The target is the transcription termination/antitermination protein NusG from Clostridiaceae.

Target sequence: MSWYAIFVKTGEEDVVGQYIHYHFHQSEYNLIIPKKKMNERREGKLYSVVKTLFPGYVFINIEMSVNMYYIINQIPKVYKILNNSCEFYSKINNAEIEPILRLIPENNIIDYSKVFMENSKIHVESGPLKGFEGLIKKIDKRKSRAKIALNFMGSEKLVELGIELITLADEKNKYK

Starting binder sequence: QFITPEDILYYFEQGNFYEALKLFIKKFYGDQVEDLDDFDDIEDETFEFAKSQLKDFIRAERQ

Folding the sequences together gives this model.
């Protein structure tokens, strides 16, 4: 079985997922629509919200066939399965999809990571980004977000994850 | 309004990247950004992510 990316109309990822669930037996595939928690300000108040990690993309692990390809392509709001030149559908390289899968918990919602700065270096104390500091391009302290680079199908995707920025003093005091 | 894949590809191939991106966003983000006159009303994350989506779209149309 291999991973594929289905390109869909943004905002319709969950609906496309329901169509896939309806058309295939659950033993034939695994499907993920990765989501993330972030802080958003609405009318002056701060809310924790859940957003799609990769808007317009649905990931499916399946033993792909031409018949399955046609079924997926006919689902409303599906544009196509991402492909390389001269192919109908192309598997996502394992080196690309593995970091994405490791970031995603069982409930498919990436929680906040606790992050601190020391000597201009970014350290992850806890959370999904622990062990993935090399993916972090920058920290937005004001918005409490980390911008990270993830790749699939040879294309870099810059996405933001929610963080809790802590101080070095906070790290030292957590076990008192 | 009806936006075809060929409309988007045309502007991209002419080097009018911002017009191609505007049409792409209207087509695939539709109801979220219908009155887009400029990119100033789009969140930075959405704008940057849509650029990479446009690249995927162009690759797909150039088969």
């Amino acid at each position: 079985m291999s991973w594929y990316a289905i390109f869909v109309k943004t905002g319709e990822e969950d609906v496309v997922g329901q169509y896939i669930h309806y058309h295939f037996h659950q033993s034939e595939y695994n499907l993920i629509i990765p989501k993330k928690k972030m802080n958003e300000r609405r009318e002056g108040k701060l809310y924790s919200v859940v957003k799609t990690l990769f808007p317009g993309y649905v990931f499916i692990n399946i033993e792909m066939s031409v018949n399955m390809y046609y079924i997926i392509n006919q689902i409303p709001k599906v544009y196509k399965i991402l492909n390389n030149s001269c192919e109908f559908y192309s598997k996502i390289n394992n080196a690309e999809i593995e970091p994405i899968l490791r970031l995603i918990p069982e409930n498919n919602i990436i929680d906040y990571s606790k992050v601190f700065m020391e000597n201009s270096k970014i350290h992850v104390e806890s959370g999904p980004l622990k062990g993935f500091e090399g993916l972090i391009k920058k920290i937005d302290k004001r918005k409490s977000r980390a911008k990270i680079a993830l790749n699939f199908m040879g294309s870099e995707k810059l996405v933001e994850l929610g963080i809790e920025l802590i101080t070095l003093a906070d790290e030292k005091n957590k076990y008192k | 309004q009806f936006i075809t894949p060929e409309d988007i590809l045309y502007y991209f191939e002419q080097g009018n990247f911002y017009e191609a991106l505007k049409l792409f966003i209207k087509k695939f983000y539709g109801d979220q950004v219908e009155d887009l006159d400029d990119f100033d009303d789009i969140e930075d994350e959405t704008f940057e992510f849509a650029k990479s989506q446009l690249k995927d779209f162009i690759r797909a149309e150039r088969q």

Every structure and binding outcome described here came from computation rather than experiment.

## Variant 1: R59H

The predicted effect of R59H on binding was strongly unfavorable. In helix 3 of the starting binder, R59 donated a hydrogen bond to the backbone of target M153. With histidine, the complex could not be modelled reliably. The shorter, mostly neutral side chain probably could not reach that backbone as arginine had.

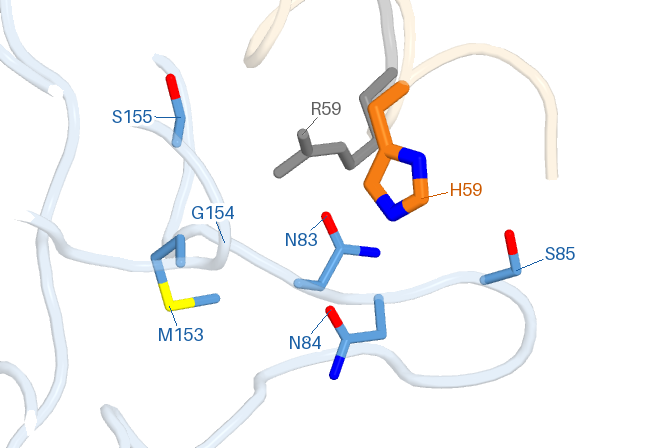
R59H near target N83 to S85 and M153 to S155, with the old side chain in gray, the new one in orange and target residues in blue. These views use one predicted model apiece and draw its polar contacts as dashes; the description keeps to bonds found in a majority of the models.

## Variant 2: L9E

The starting binder was altered by L9E, and its predicted grip on the target loosened. L9, in helix 1, had no consistent target contact, yet the variant's placement became uncertain. The contacts did not explain this, though a charge replacing leucine may have disturbed the binder's own hydrophobic packing.

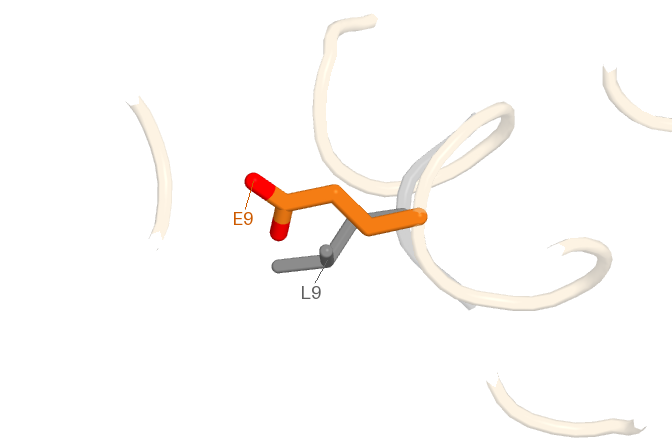
L9E, with no target residue near enough to be drawn.

## Variant 3: G30S+Q32N+E43L+F49R

In mutant G30S+Q32N+E43L+F49R, predicted binding fell sharply from the starting level. Binder F49, in helix 3, had nestled against target F54, P55, Y57, K157 and V159. Among the binder's loop residues, Q32 had hydrogen-bonded to the backbone of target T10, E43 had paired with target K51, and G30 had no steady partner. No dependable complex emerged. Arginine seemed a poor match for the largely hydrophobic patch under F49, but the four mutations could not be separated.

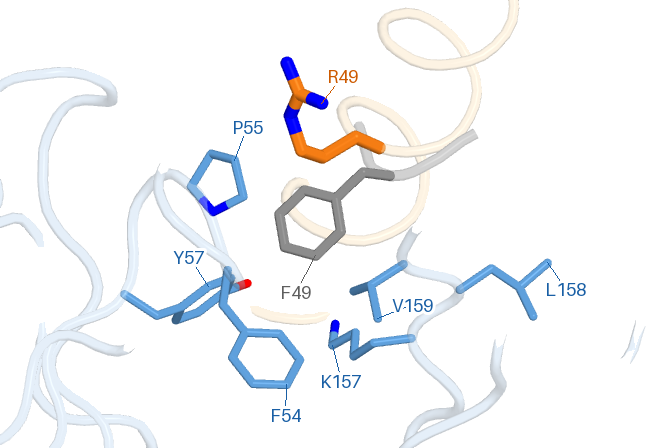
F49R beside target F54, P55, Y57 and K157 to V159.

## Variant 4: K27D+Y29H+F57Y+Q63R

K27D+Y29H+F57Y+Q63R had a large, unfavorable effect on predicted binding compared with the start. Binder Y29 had rested on target T10, and binder F57 on target F7 and Y79. Binder K27 only grazed target K9, as did Q63 with target K80, N83 and E87. The variant's position on the target was unresolved, and the loss could not be traced to either aromatic replacement or to the charge changes.

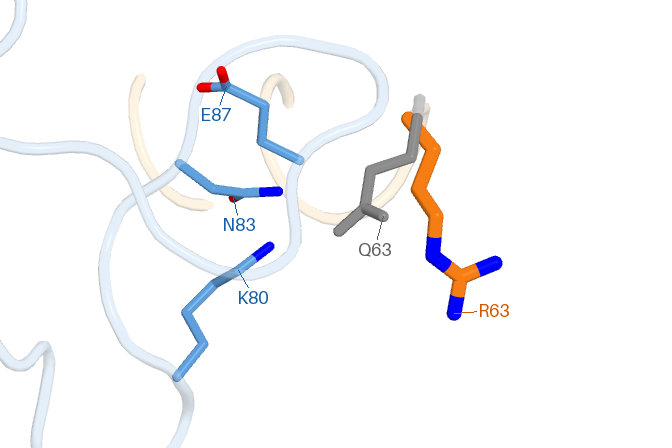
Q63R near target K80, N83 and E87.

## Variant 5: E6S+G30A+E34K+F57V

With E6S+G30A+E34K+F57V, the binder's predicted hold became much weaker than at the start, and no clear binding mode remained. Of these binder residues, only F57 had steadily touched the target, at F7 and Y79. Valine would cover less of those rings, although the other three mutations could have acted through the binder's fold or charge.

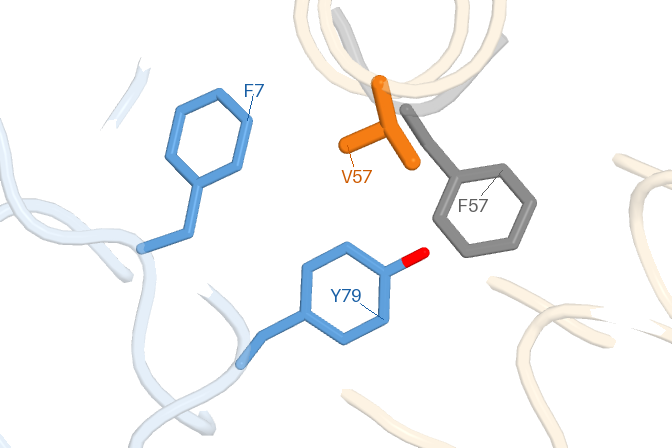
F57V opposite target F7 and Y79.

## Variant 6: S52G

Mutant S52G showed enhanced predicted binding and replaced the start as the best design so far. In helix 3, binder S52 had leaned on target K157, whereas glycine only brushed target Y57 and S155 to K157. The gains appeared elsewhere: binder K27 formed a backbone hydrogen bond to target K9, and binder E45 added salt bridges to target K51 and R145. Glycine usually costs helix stability, but removing the side chain here may have let the binder settle more snugly.

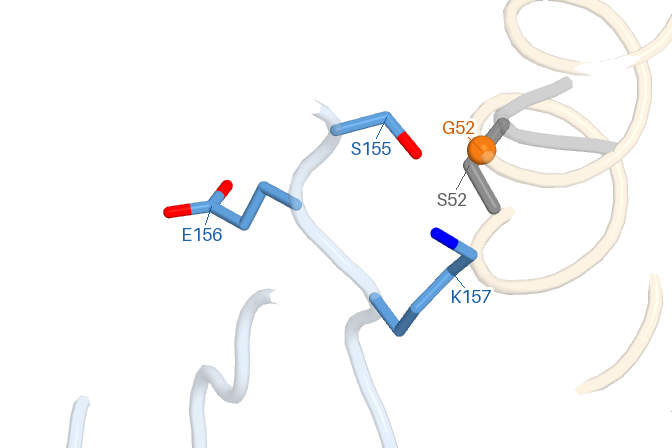
S52G next to target S155, E156 and K157.

## Variant 7: D56T

Added to the S52G design, D56T was predicted to be highly unfavorable for binding. Binder D56, in helix 3, had hydrogen-bonded to target Y57 and S155, formed a salt bridge with K157 and lain against L82. The threonine variant could not be placed with confidence. Its neutral hydroxyl probably could not replace a carboxylate serving three polar partners.

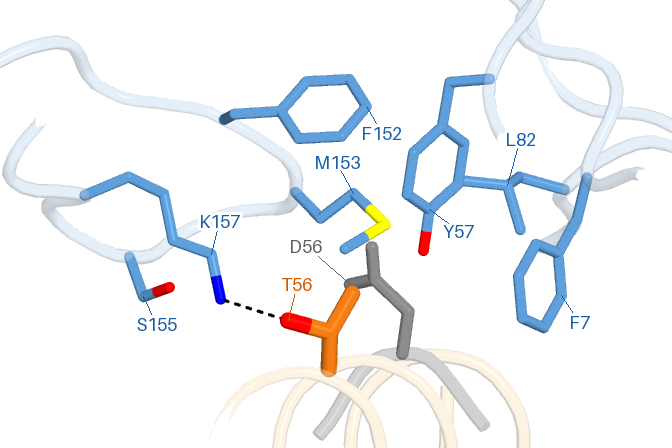
D56T among target F7, Y57, L82, S155 and K157.

## Variant 8: F28Y+F49M+A60E+E61K

The S52G design was altered by F28Y+F49M+A60E+E61K, which greatly loosened its predicted grip and left the complex ill defined. Binder F28 had met target Y79 and shared a backbone hydrogen bond with T10, while binder F49 covered the patch around target P55. Binder A60 had touched target K80, and binder E61 had hydrogen-bonded to target Y79. A possible charge pair between the new glutamate and target K80 did not rescue the combination, and no single cause was isolated.

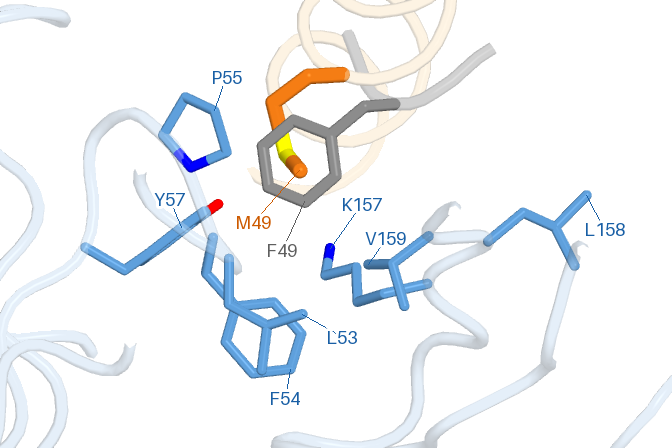
F49M beside target L53 to P55, Y57 and K157 to V159.

## Variant 9: E61L

In mutant E61L, predicted binding was greatly diminished relative to the S52G design. Binder E61, late in helix 3, had a hydrogen bond to target Y79 that a leucine side chain cannot make. The model no longer settled on a complex, suggesting that this position needed a polar partner for the tyrosine.

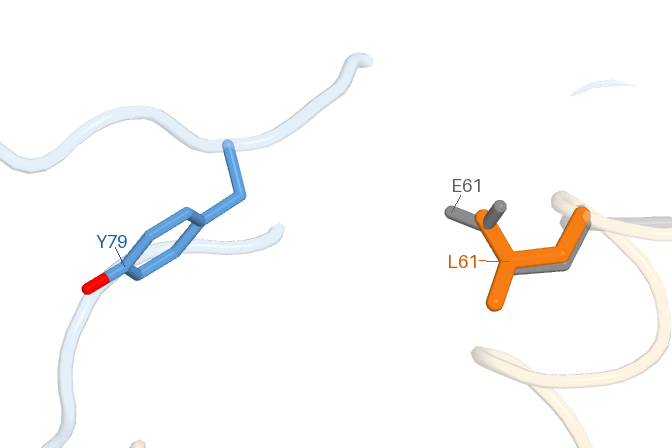
E61L next to target Y79.

## Variant 10: F24W

The predicted effect of F24W on the S52G design's binding was severely unfavorable. Binder F24, in helix 2, had sat against target F7. Tryptophan preserved the aromatic character but gave no trustworthy binding mode. Its larger ring system may have crowded either the interface or the binder's neighboring helices.

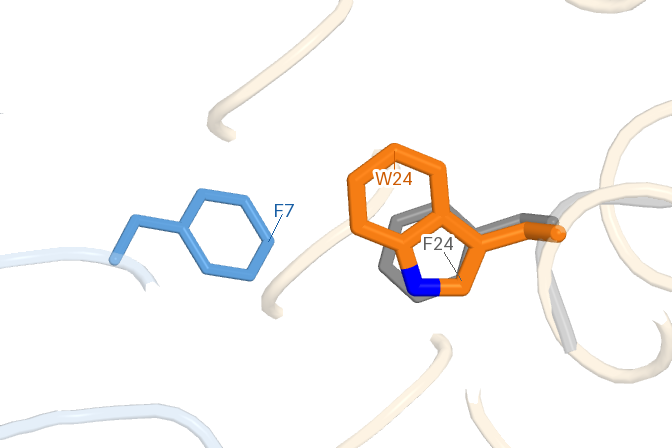
F24W and target F7, with the variant overlaid on the earlier design's pose.

## Variant 11: F28V+Y29M+D56S+A60R

After F28V+Y29M+D56S+A60R, the predicted grip was far looser than that of the S52G design, and the binder's placement was doubtful. The mutations removed the binder rings lying against target Y79 and T10, took away the carboxylate paired with target K157, and put a positive charge near target K80. Losing binder D56 was a plausible contributor given D56T, but serine was not tested alone.

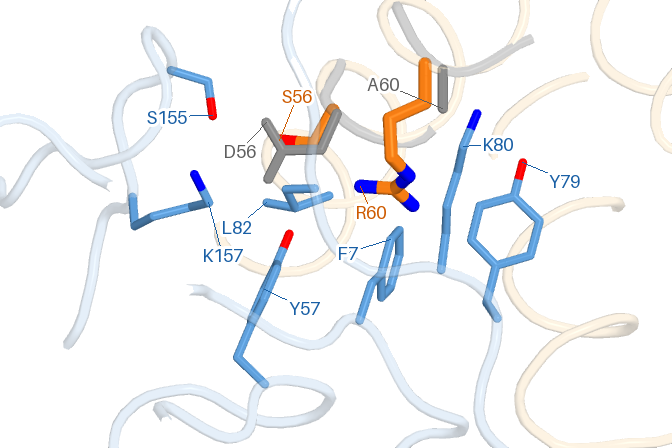
D56S and A60R near target F7, Y57, Y79, K80, L82 and K157, overlaid on the earlier design's pose.

## Variant 12: F24Y+Y29R+F49K+Q53M

Mutant F24Y+Y29R+F49K+Q53M was predicted to bind much less well than the S52G design. Binder F24, Y29 and F49 had contacted target F7, T10 and the P55 patch, respectively. Binder Q53 had lain on target Y57 and hydrogen-bonded to the P55 backbone, a bond methionine's side chain cannot donate. Trading two rings for positive charges may also have hurt, but no credible complex was available to distinguish these effects.

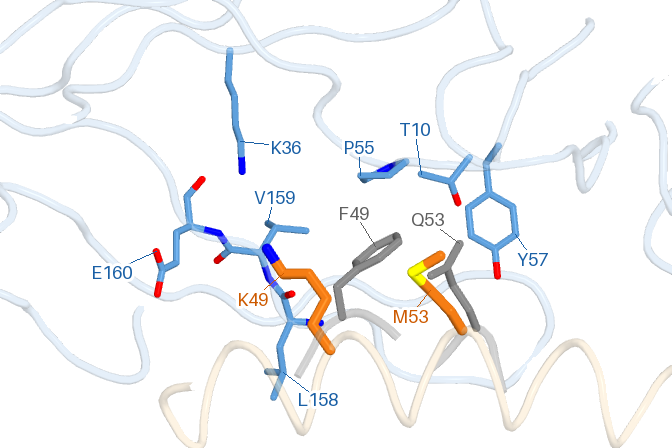
F49K and Q53M near target T10, K36, P55, Y57 and L158 to E160, overlaid on the earlier design's pose.

## Variant 13: E45A+R59S+A60M+Q63F

E45A+R59S+A60M+Q63F proved strongly unfavorable for predicted binding against the S52G design, yielding no reliable complex. Binder E45 had formed salt bridges with target K36, K51 and R145 and a hydrogen bond to the E160 backbone, despite that residue's like charge. Binder R59 and Q63 had hydrogen-bonded to target M153 and N83, respectively. Removing so many polar links could account for the loss, which said little about methionine itself beside target K80.

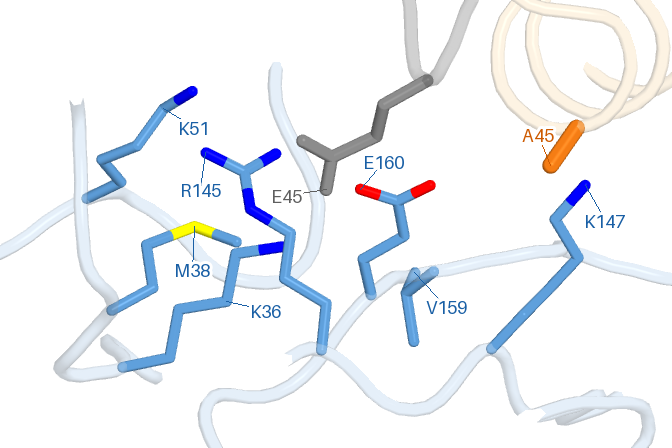
E45A among target K36, M38, K51, R145, K147 and E160, overlaid on the earlier design's pose.

## Variant 14: D56Q

The S52G design was altered by D56Q, and its predicted hold weakened greatly. Glutamine can form hydrogen bonds, but it is longer than aspartate and has no charge to pair with target K157. As with threonine, the binding mode became uncertain. Both results suggested that the site bounded by target Y57, S155 and K157 favored a short, negatively charged side chain.

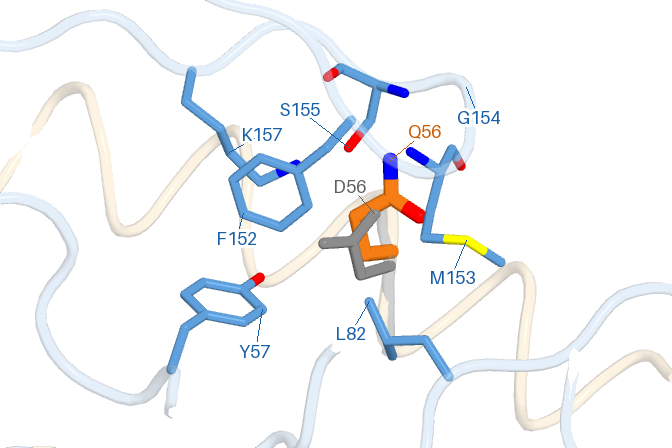
D56Q near target Y57, L82, M153, S155 and K157, overlaid on the earlier design's pose.

## Variant 15: A60L

In mutant A60L, predicted binding improved over the S52G design, making this the best design so far. Binder A60, in helix 3, had touched only target K80. Leucine reached target F7, Y79 and L82 as well, and made a backbone hydrogen bond to K80. Binder D56 also gained contact with target F7, while binder E48 lost contact with target L158. Leucine apparently filled hydrophobic space that alanine had left open. Glutamate, arginine and methionine had been tried here only alongside other mutations, so they offered no clean comparison.

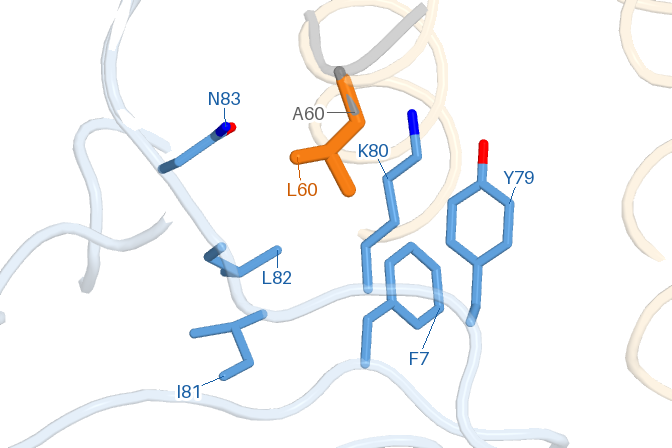
A60L among target F7 and Y79 to N83.

## Variant 16: D31N+Q32W+D56S+F57T

The predicted effect of D31N+Q32W+D56S+F57T on binding was heavily unfavorable relative to the S52G+A60L design. In the binder's loop, D31 had no lasting contact and Q32 only skimmed target T10. The helix 3 mutations seemed likelier causes, since they removed the D56 carboxylate and the F57 ring that met target F7 and Y79. With the complex unresolved and four mutations made together, this remained an inference.

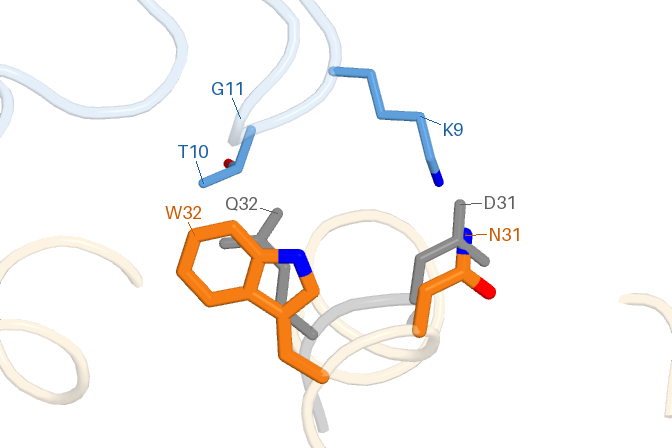
Q32W and D31N near target K9, T10 and G11, overlaid on the earlier design's pose.

## Variant 17: F17Y+K22L+K27L+Q32E

The S52G+A60L design was altered by F17Y+K22L+K27L+Q32E. Its predicted grip tightened, and this variant became the best design so far. Binder positions 17 and 22, in helix 2, had no regular target contact before or after. L27 kept the backbone hydrogen bond to target K9, and E32 lost the faint contact with target T10. Elsewhere, binder E48 regained target L158 and binder Q53 reached target F7.

The mutated side chains did not directly explain the gain. A more negative binder may have suited this lysine-rich surface, or its helices may have shifted, but no one mutation could be credited.

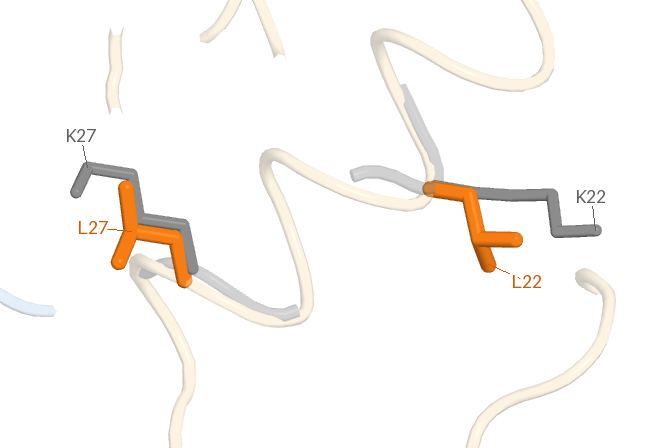
K27L and K22L, with no target residue near enough to be drawn.

## Variant 18: E61Q

Mutant E61Q showed diminished predicted binding relative to variant 17, which was retained. Binder Q61 preserved the hydrogen bond to target Y79 but lost the close packing that glutamate had made with it. The setback was smaller than with leucine in the earlier background. Together, the two results suggested that hydrogen bonding mattered here and that a carboxylate made the better partner.

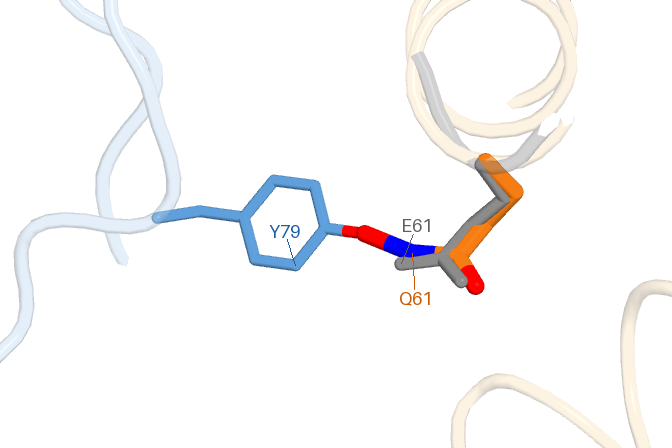
E61Q next to target Y79.

## Variant 19: L27E+F28Y+E45N+F57D

L27E+F28Y+E45N+F57D was predicted to be very unfavorable for binding compared with variant 17, and gave no convincing complex. Binder L27 had bonded through its backbone to target K9, and binder F28 and F57 had both met target F7 and Y79. Aspartate put a charge against those rings, while asparagine gave up the three salt bridges of binder E45. The individual costs were unknown, but adding net negative charge was evidently not enough by itself.

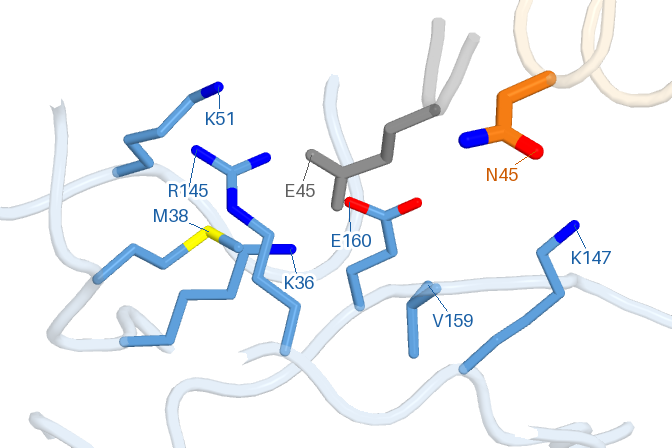
E45N among target K36, M38, K51, R145, K147 and E160, overlaid on the earlier design's pose.

## The best design

Variant 17 was the best overall, carrying F17Y+K22L+K27L+Q32E+S52G+A60L. It was predicted to bind far better than the start, with a confidently modelled interface.

Final binder sequence: QFITPEDILYYFEQGNYYEALLLFIKLFYGDEVEDLDDFDDIEDETFEFAKGQLKDFIRLERQ

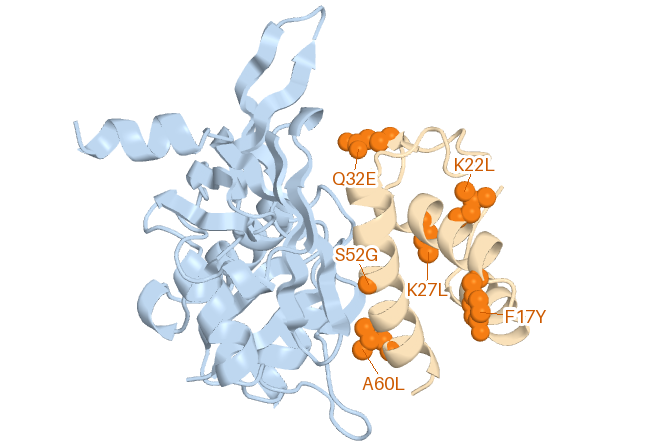
The final complex, with the target in pale blue, the binder in pale orange and side chains that differ from the start as orange spheres.

## What the target wants

The predictions favored hydrophobic cover over two neighboring target patches. Binder F24, F28, F57 and L60 gathered around target F7, with the last three also meeting Y79, and binder F49 covered target F54, P55, Y57, K157 and V159. Leucine improved on alanine at binder position 60, whereas tryptophan was a poor replacement for F24. Support for F28, F49 and F57 came from their contacts and from combined mutations, so their exact requirements were less certain.

Around those patches, the predictions favored specific polar partners on the binder: aspartate at 56 for target Y57, S155 and K157, arginine at 59 for the target M153 backbone, and glutamate at 61 for target Y79. Every single replacement tried at these positions weakened predicted binding. Binder E45, facing target K36, K51 and R145, and binder Q53, bonding to target T10 and P55, also looked worth keeping, though neither was mutated alone. So did the backbone hydrogen bonds from binder positions 27 and 28 to target K9 and T10.

Glycine was preferred to serine at binder position 52, opposite target K157. The predictions argued against neutralizing the binder's interface carboxylates, shortening R59 or putting a charge at L9, even though that residue lay away from the target. More tentatively, they also disfavored replacing the binder's interface phenylalanines with small or charged residues.